# Side-chain requirements of a nanobody modelled against a Bacillota glyoxalase-family protein

The target was a glyoxalase/bleomycin resistance protein/dioxygenase from Bacillota.

Target sequence: MYKGLGHIALTVADMDASISFYCRQLGFEEAFAIHDDEGNPWIEYIKIAPGQFIELFHGGRVHVETAPGTIGFNHLCVEVTDMAALVRHLNEQGVPIDVGPLRGKDFNEQCWVTDPDGNPIEFMAIDPRSPHVKS

Starting nanobody, numbered sequentially along the chain: QLQLVESGGGLVQAGGSLRLSCTASGSVEQAGWFRQGPGKEREFVAYIFYRMGISYYADSVKGRFTISRDNAKNTLYLQMNSLKSEDTAVYYCAARVGLNRRKLVWGKGTRVTVSS

Modelled complex:
Amino acid sequence: MYKGLGHIALTVADMDASISFYCRQLGFEEAFAIHDDEGNPWIEYIKIAPGQFIELFHGGRVHVETAPGTIGFNHLCVEVTDMAALVRHLNEQGVPIDVGPLRGKDFNEQCWVTDPDGNPIEFMAIDPRSPHVKS
Amino acid sequence: QLQLVESGGGLVQAGGSLRLSCTASGSVEQAGWFRQGPGKEREFVAYIFYRMGISYYADSVKGRFTISRDNAKNTLYLQMNSLKSEDTAVYYCAARVGLNRRKLVWGKGTRVTVSS
């Protein structure tokens, strides 16, 4: 019935900064754009992997205040094949690493960065001992 | 414009404890501690994401160090117990703020020396 996660969507304050971050710095593919009925830029699609996208919506103007325990979306996680290679890439591209690399309680390696709008992004390399593999 | 002021560093014997403080001049959304030992690259020690309310620790310090904060005072703490000689480093506070979410703002650092 279900094939997987198709996309996650973000509203961004500065589309050029977001494209630069996700495509130039992280290395994701800028796939295509959707324009509104008036022909104005509306949605930019960023390909993470075959069939998996991030949608970026133009027009962000207001940040939601956050506090411990705020209900809602927590973070984006992107699976990677090689944590050492990812860390090298992030350093080469000037992307600050906020957390890690470190090994979690699920045995997987992880590190964290933050996008231009303050969204936390986890990168995770799956370990054979992980519940992820046994599930 | 955001300023971070660290304090609490010093000389301590192996097995001892120290508490580092970092006071921010304004509200922060994320904050953490990093360190740089002699001849080494700066490395992650502990970090808090405000949104998630979760703290992360480097493997080398898990179980010995505790990060915490006092929101009313805009102050971040690092409690360091069971200190080892390899913990000798300059410890830096770093934070992200609403006006400058795109980069970490760094304090000047506080030196911790662990002697045997």

Binding was never measured, and all structures and outcomes described here were computational predictions.

## 1. Y47W

Binding was evaluated for Y47W, which was predicted to hurt it. Binder Y47, at the start of CDR2, had rested against target D98 and V99, whereas the tryptophan variant could not be placed reliably. The larger ring may have fitted this site poorly, and the starting design remained the running best.

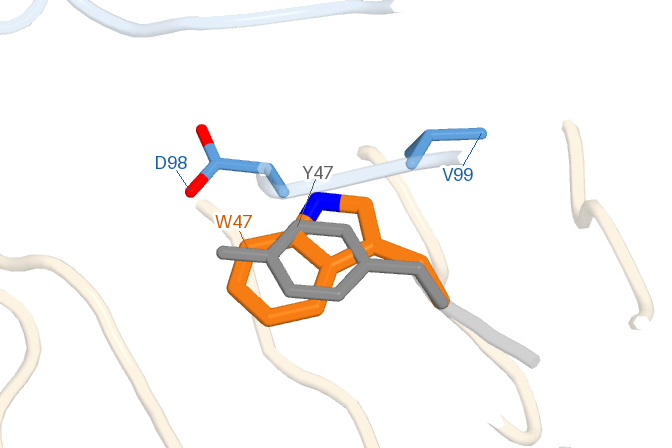
Y47W beside target D98 and V99, with the old side chain gray, the new one orange and target residues blue. Here and below, any dashes link polar atoms that lie close in one sampled model; the discussion ignores those that don't recur across predictions.

## 2. E29Y

Under E29Y, the modelled interface became stronger. The CDR1 glutamate had made no steady contact, but tyrosine lay against target T66 and G118 and hydrogen-bonded to the G118 backbone. Elsewhere, binder Y47 and R96 gained hydrogen bonds to target D98 and T114, respectively, and binder R51 reached target T70. The ring probably helped seat the nanobody by bridging two target loops. E29Y was carried forward.

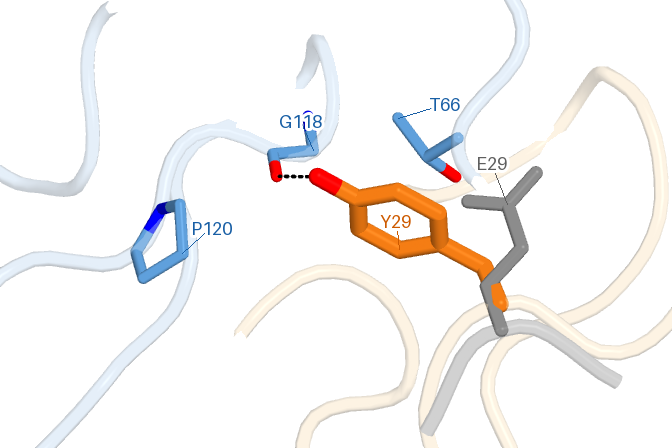
E29Y with target T66, G118 and P120.

## 3. Y56H

The predicted outcome for Y56H, relative to the running best, was a large loss. Binder Y56, in the strand following the CDR2 loop, had covered target V99, L102 and W112. With histidine, no dependable binding mode emerged, suggesting that a smaller, more polar ring suited this hydrophobic patch poorly.

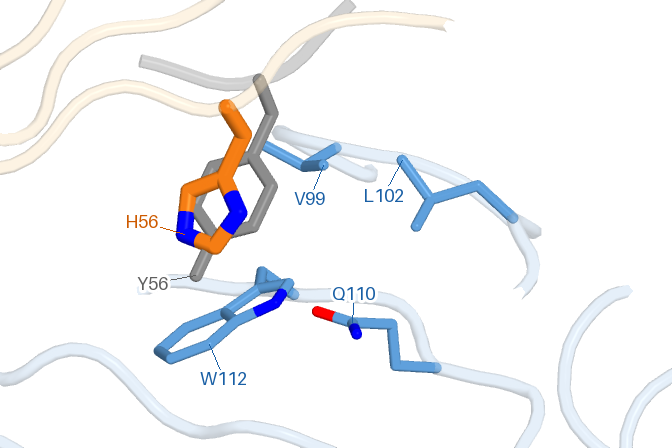
Y56H with target V99, L102, Q110 and W112.

## 4. Y50R

Swapping in Y50R left a much weaker predicted binder. Y50, in CDR2, had only grazed target A67 and P68, yet the variant could not be positioned with confidence. Such light contacts did not explain the loss, although the tyrosine may have supported the shape of its own loop.

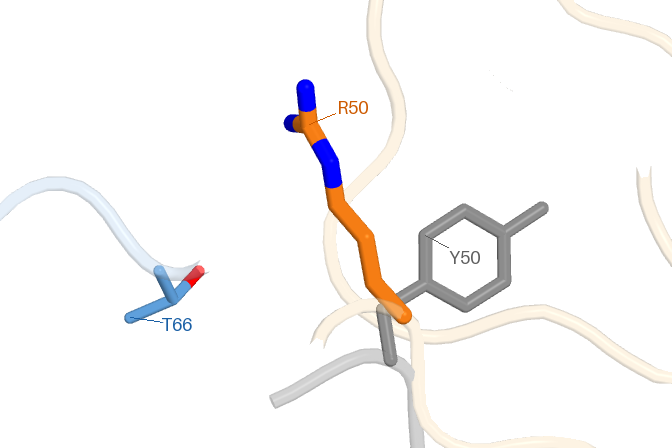
Y50R laid onto the earlier design's pose, near target T66.

## 5. R101I

In the computational screen, R101I was predicted to weaken binding. The CDR3 arginine had contacted target H63 and G118. Isoleucine kept G118 but exchanged H63 for D117, and binder R51 lost a hydrogen bond to the target F73 backbone. A short, branched side chain apparently could not match the reach of arginine, and the mutation was dropped.

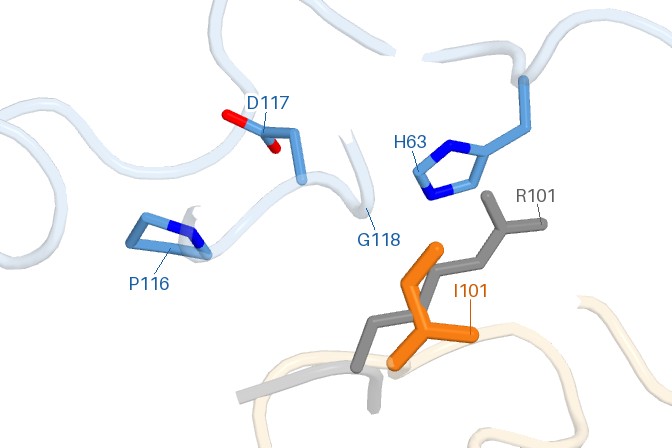
R101I with target H63, P116, D117 and G118.

## 6. M52Y

When M52Y was evaluated, it hurt predicted binding. The CDR2 methionine had lain against target N74 and W112. Tyrosine hydrogen-bonded to the N74 backbone and touched P120, but left W112. The bond from binder Y47 to target D98 also disappeared, as did the contact between binder L104 and target P96. Flexible methionine probably fitted better than a rigid ring, despite the latter's new hydrogen bond.

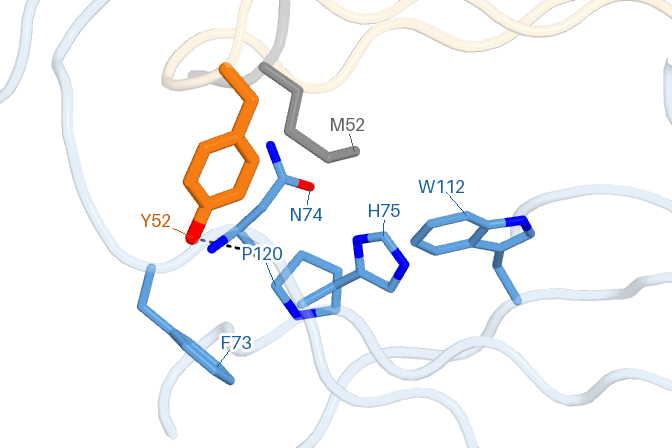
M52Y with target F73, N74, H75, W112 and P120.

## 7. R102G

With R102G, the predicted interface grew stronger. The CDR3 arginine had leaned on target P116, whereas glycine formed a hydrogen bond with that residue, backbone to backbone. Binder M52 also picked up contact with target H75. Removing the side chain may have let the main chain approach more favorably. R102G joined E29Y in the running best.

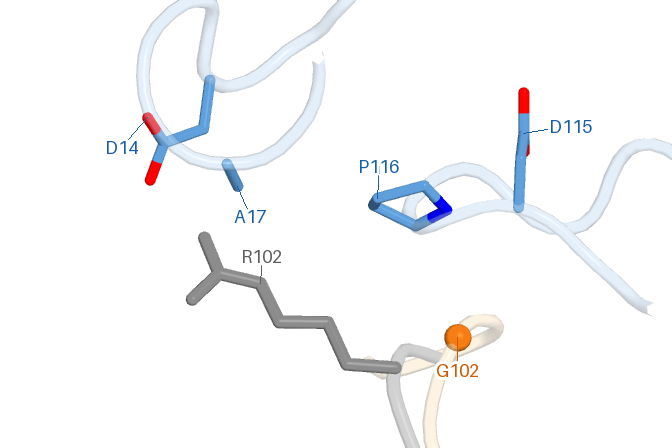
R102G with target D14, A17, D115 and P116.

## 8. Q30V

Against the running best, the computed outcome for Q30V was a large loss. Q30, in CDR1, had hydrogen-bonded to target T114, which a valine side chain cannot do. The variant yielded no convincing complex, consistent with a need for a polar group at this position.

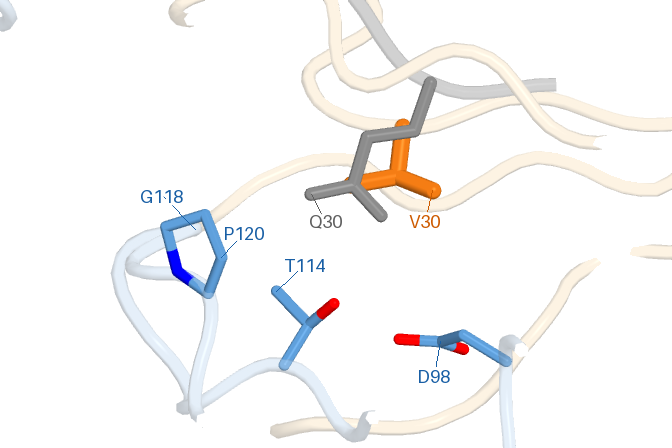
Q30V with target D98, T114, G118 and P120.

## 9. R51G+R96K

Introducing R51G+R96K made the nanobody a far weaker predicted binder. R51, in CDR2, had contacted target T66 and T70 and hydrogen-bonded to the F73 backbone. R96, in CDR3, had formed a salt bridge with target D98 and a hydrogen bond with T114. Glycine removed one side chain, while lysine kept the other's charge without its guanidinium group. No reliable placement resulted, and this step could not apportion the loss between the mutations.

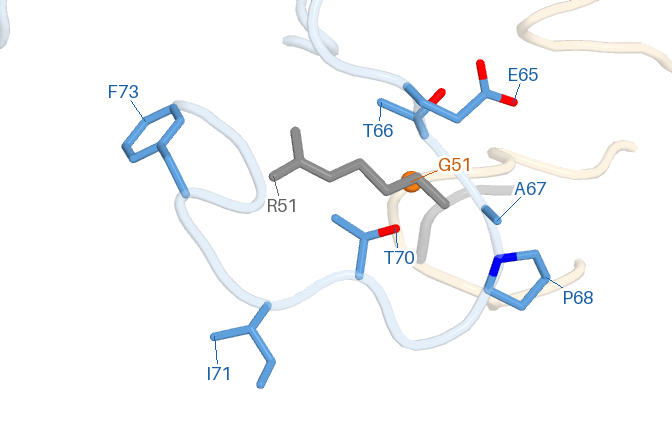
R51G with target residues including T66, T70 and F73.

## 10. R96I

The screen predicted that R96I would greatly weaken binding. Isoleucine could reproduce neither the salt bridge to target D98 nor the side-chain hydrogen bond to T114, and the nanobody's orientation became uncertain. Tested alone, this mutation suggested that binder R96 was an important polar anchor.

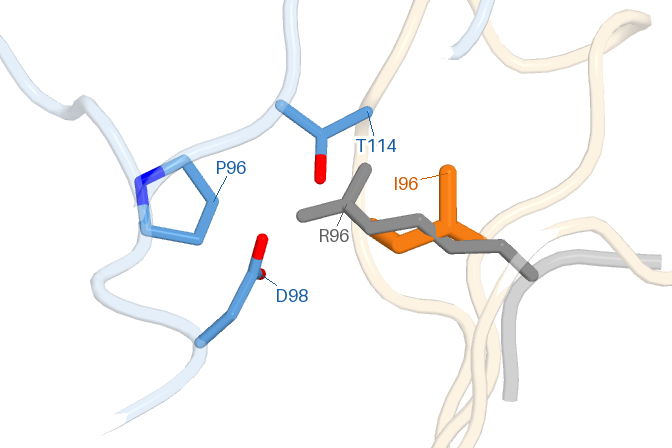
R96I with target P96, D98 and T114.

## 11. V97P+L99A

Binding was evaluated for V97P+L99A, which was predicted to help greatly. In CDR3, V97 had made no steady contact and L99 had merely brushed target H63. Neither replacement engaged the target consistently. Binder Y29 regained the bond to the target G118 backbone seen in step 2, while binder R96 lost its bond to target T114.

These contacts did not account for so large a gain. Proline may have stiffened the loop, or alanine removed unhelpful bulk, but neither was tested alone. Both entered the running best.

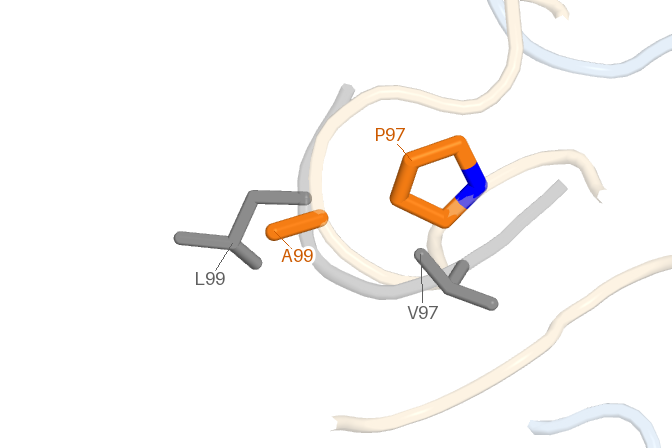
V97P+L99A, with no target residue close enough to be drawn.

## 12. L104K

Under L104K, the modelled interface became neither clearly stronger nor weaker. Near the end of CDR3, lysine preserved leucine's contact with target P96 and added a hydrogen bond to the I97 backbone and a salt bridge with D98. The cost of stripping water from the charged group may have offset these additions. The running best kept leucine.

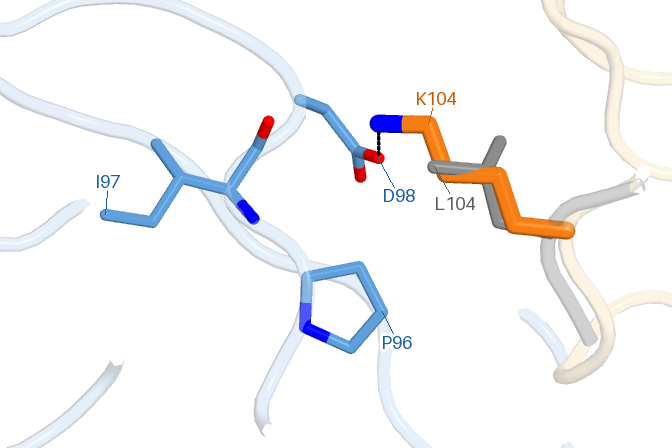
L104K with target P96, I97 and D98.

## 13. Y47A

Compared with the running best, Y47A was a predicted loss. Tyrosine had covered target D98 and V99 and hydrogen-bonded to D98, whereas alanine scarcely reached either. Binder Q30 and F44 gained contacts with target D98, and binder R51 bonded to the target N74 backbone, but binder F49 lost target P120. Together with step 1, this suggested that tyrosine offered a suitable size as well as a useful hydroxyl.

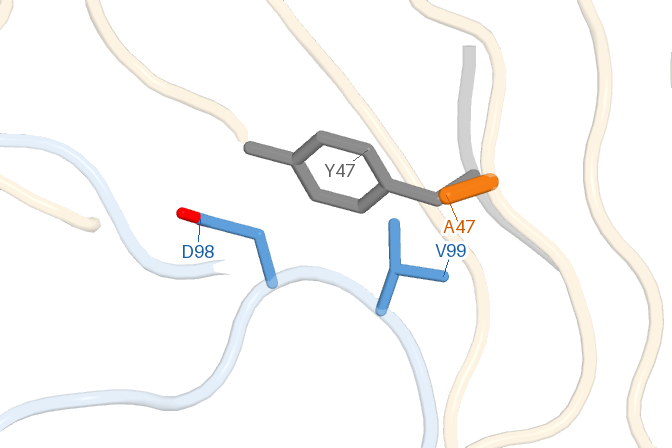
Y47A with target D98 and V99.

## 14. G102H

With G102H swapped in, the nanobody ended up a weaker predicted binder. Histidine rested on target P116 without the backbone hydrogen bond, and binder M52 lost target H75, although binder R96 recovered its bond to target T114. This largely reversed step 7 and supported the inference that a bulky side chain here obstructed backbone pairing.

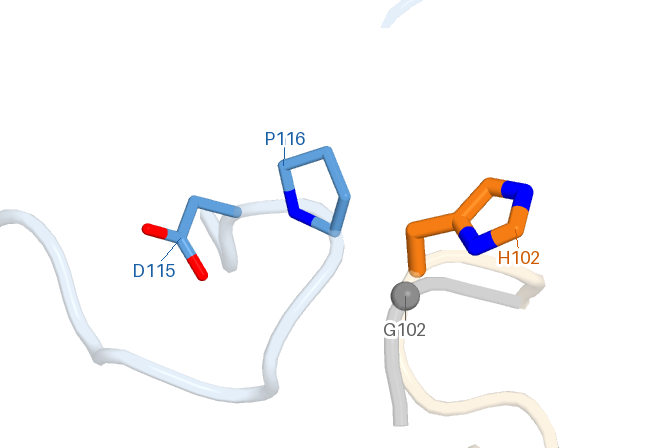
G102H with target D115 and P116.

## 15. Y29S+G98K

In the screen, Y29S+G98K was predicted to leave binding about unchanged. Serine kept contact with target T66 but lost G118. In CDR3, G98 had only skimmed target H63, whereas lysine reached T66. Binder R51 gained a backbone hydrogen bond with target T66 and contact with T70, and binder R96 bonded to target T114. These gains may have balanced the loss of the ring, but the mutations were not separated, and neither was retained.

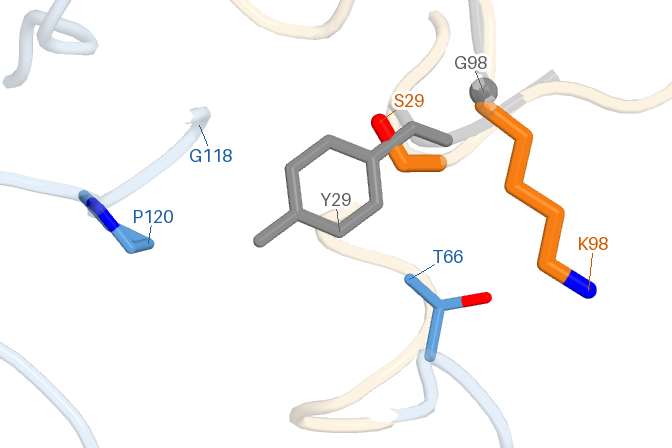
Y29S+G98K with target T66, G118 and P120.

## The final design and the target's preferences

The best design overall carried E29Y+V97P+L99A+R102G, had a confidently modelled interface and was predicted to bind far better than the start.

Final sequence: QLQLVESGGGLVQAGGSLRLSCTASGSVYQAGWFRQGPGKEREFVAYIFYRMGISYYADSVKGRFTISRDNAKNTLYLQMNSLKSEDTAVYYCAARPGANRGKLVWGKGTRVTVSS

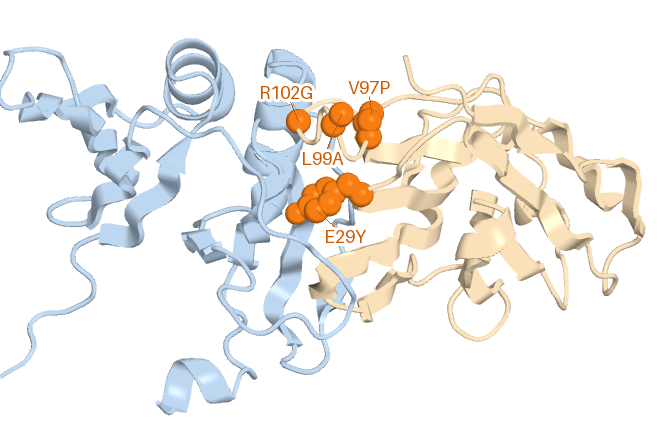
The final complex, with the target pale blue, the binder pale orange and side chains differing from the start as orange spheres.

The predictions favored a hydrophobic, largely aromatic core, with binder F44, Y47, F49, M52 and Y56 covering target V99, L102, W112 and P120. Around it, they favored polar anchors: binder R96 paired with target D98, and binder Q30 with target T114. The target loops were met by long arginines at binder positions 51 and 101, glycine at 102, and tyrosine in preference to glutamate at 29, although serine there was tolerated alongside K98. In CDR3, P97 and A99 were favored as a pair.

The models disfavored tryptophan or alanine at binder position 47, arginine in place of Y50, tyrosine at 52, histidine at 56 and bulk at 102. They also argued against branched hydrophobic residues at 30, 96 and 101, where longer polar side chains were preferred.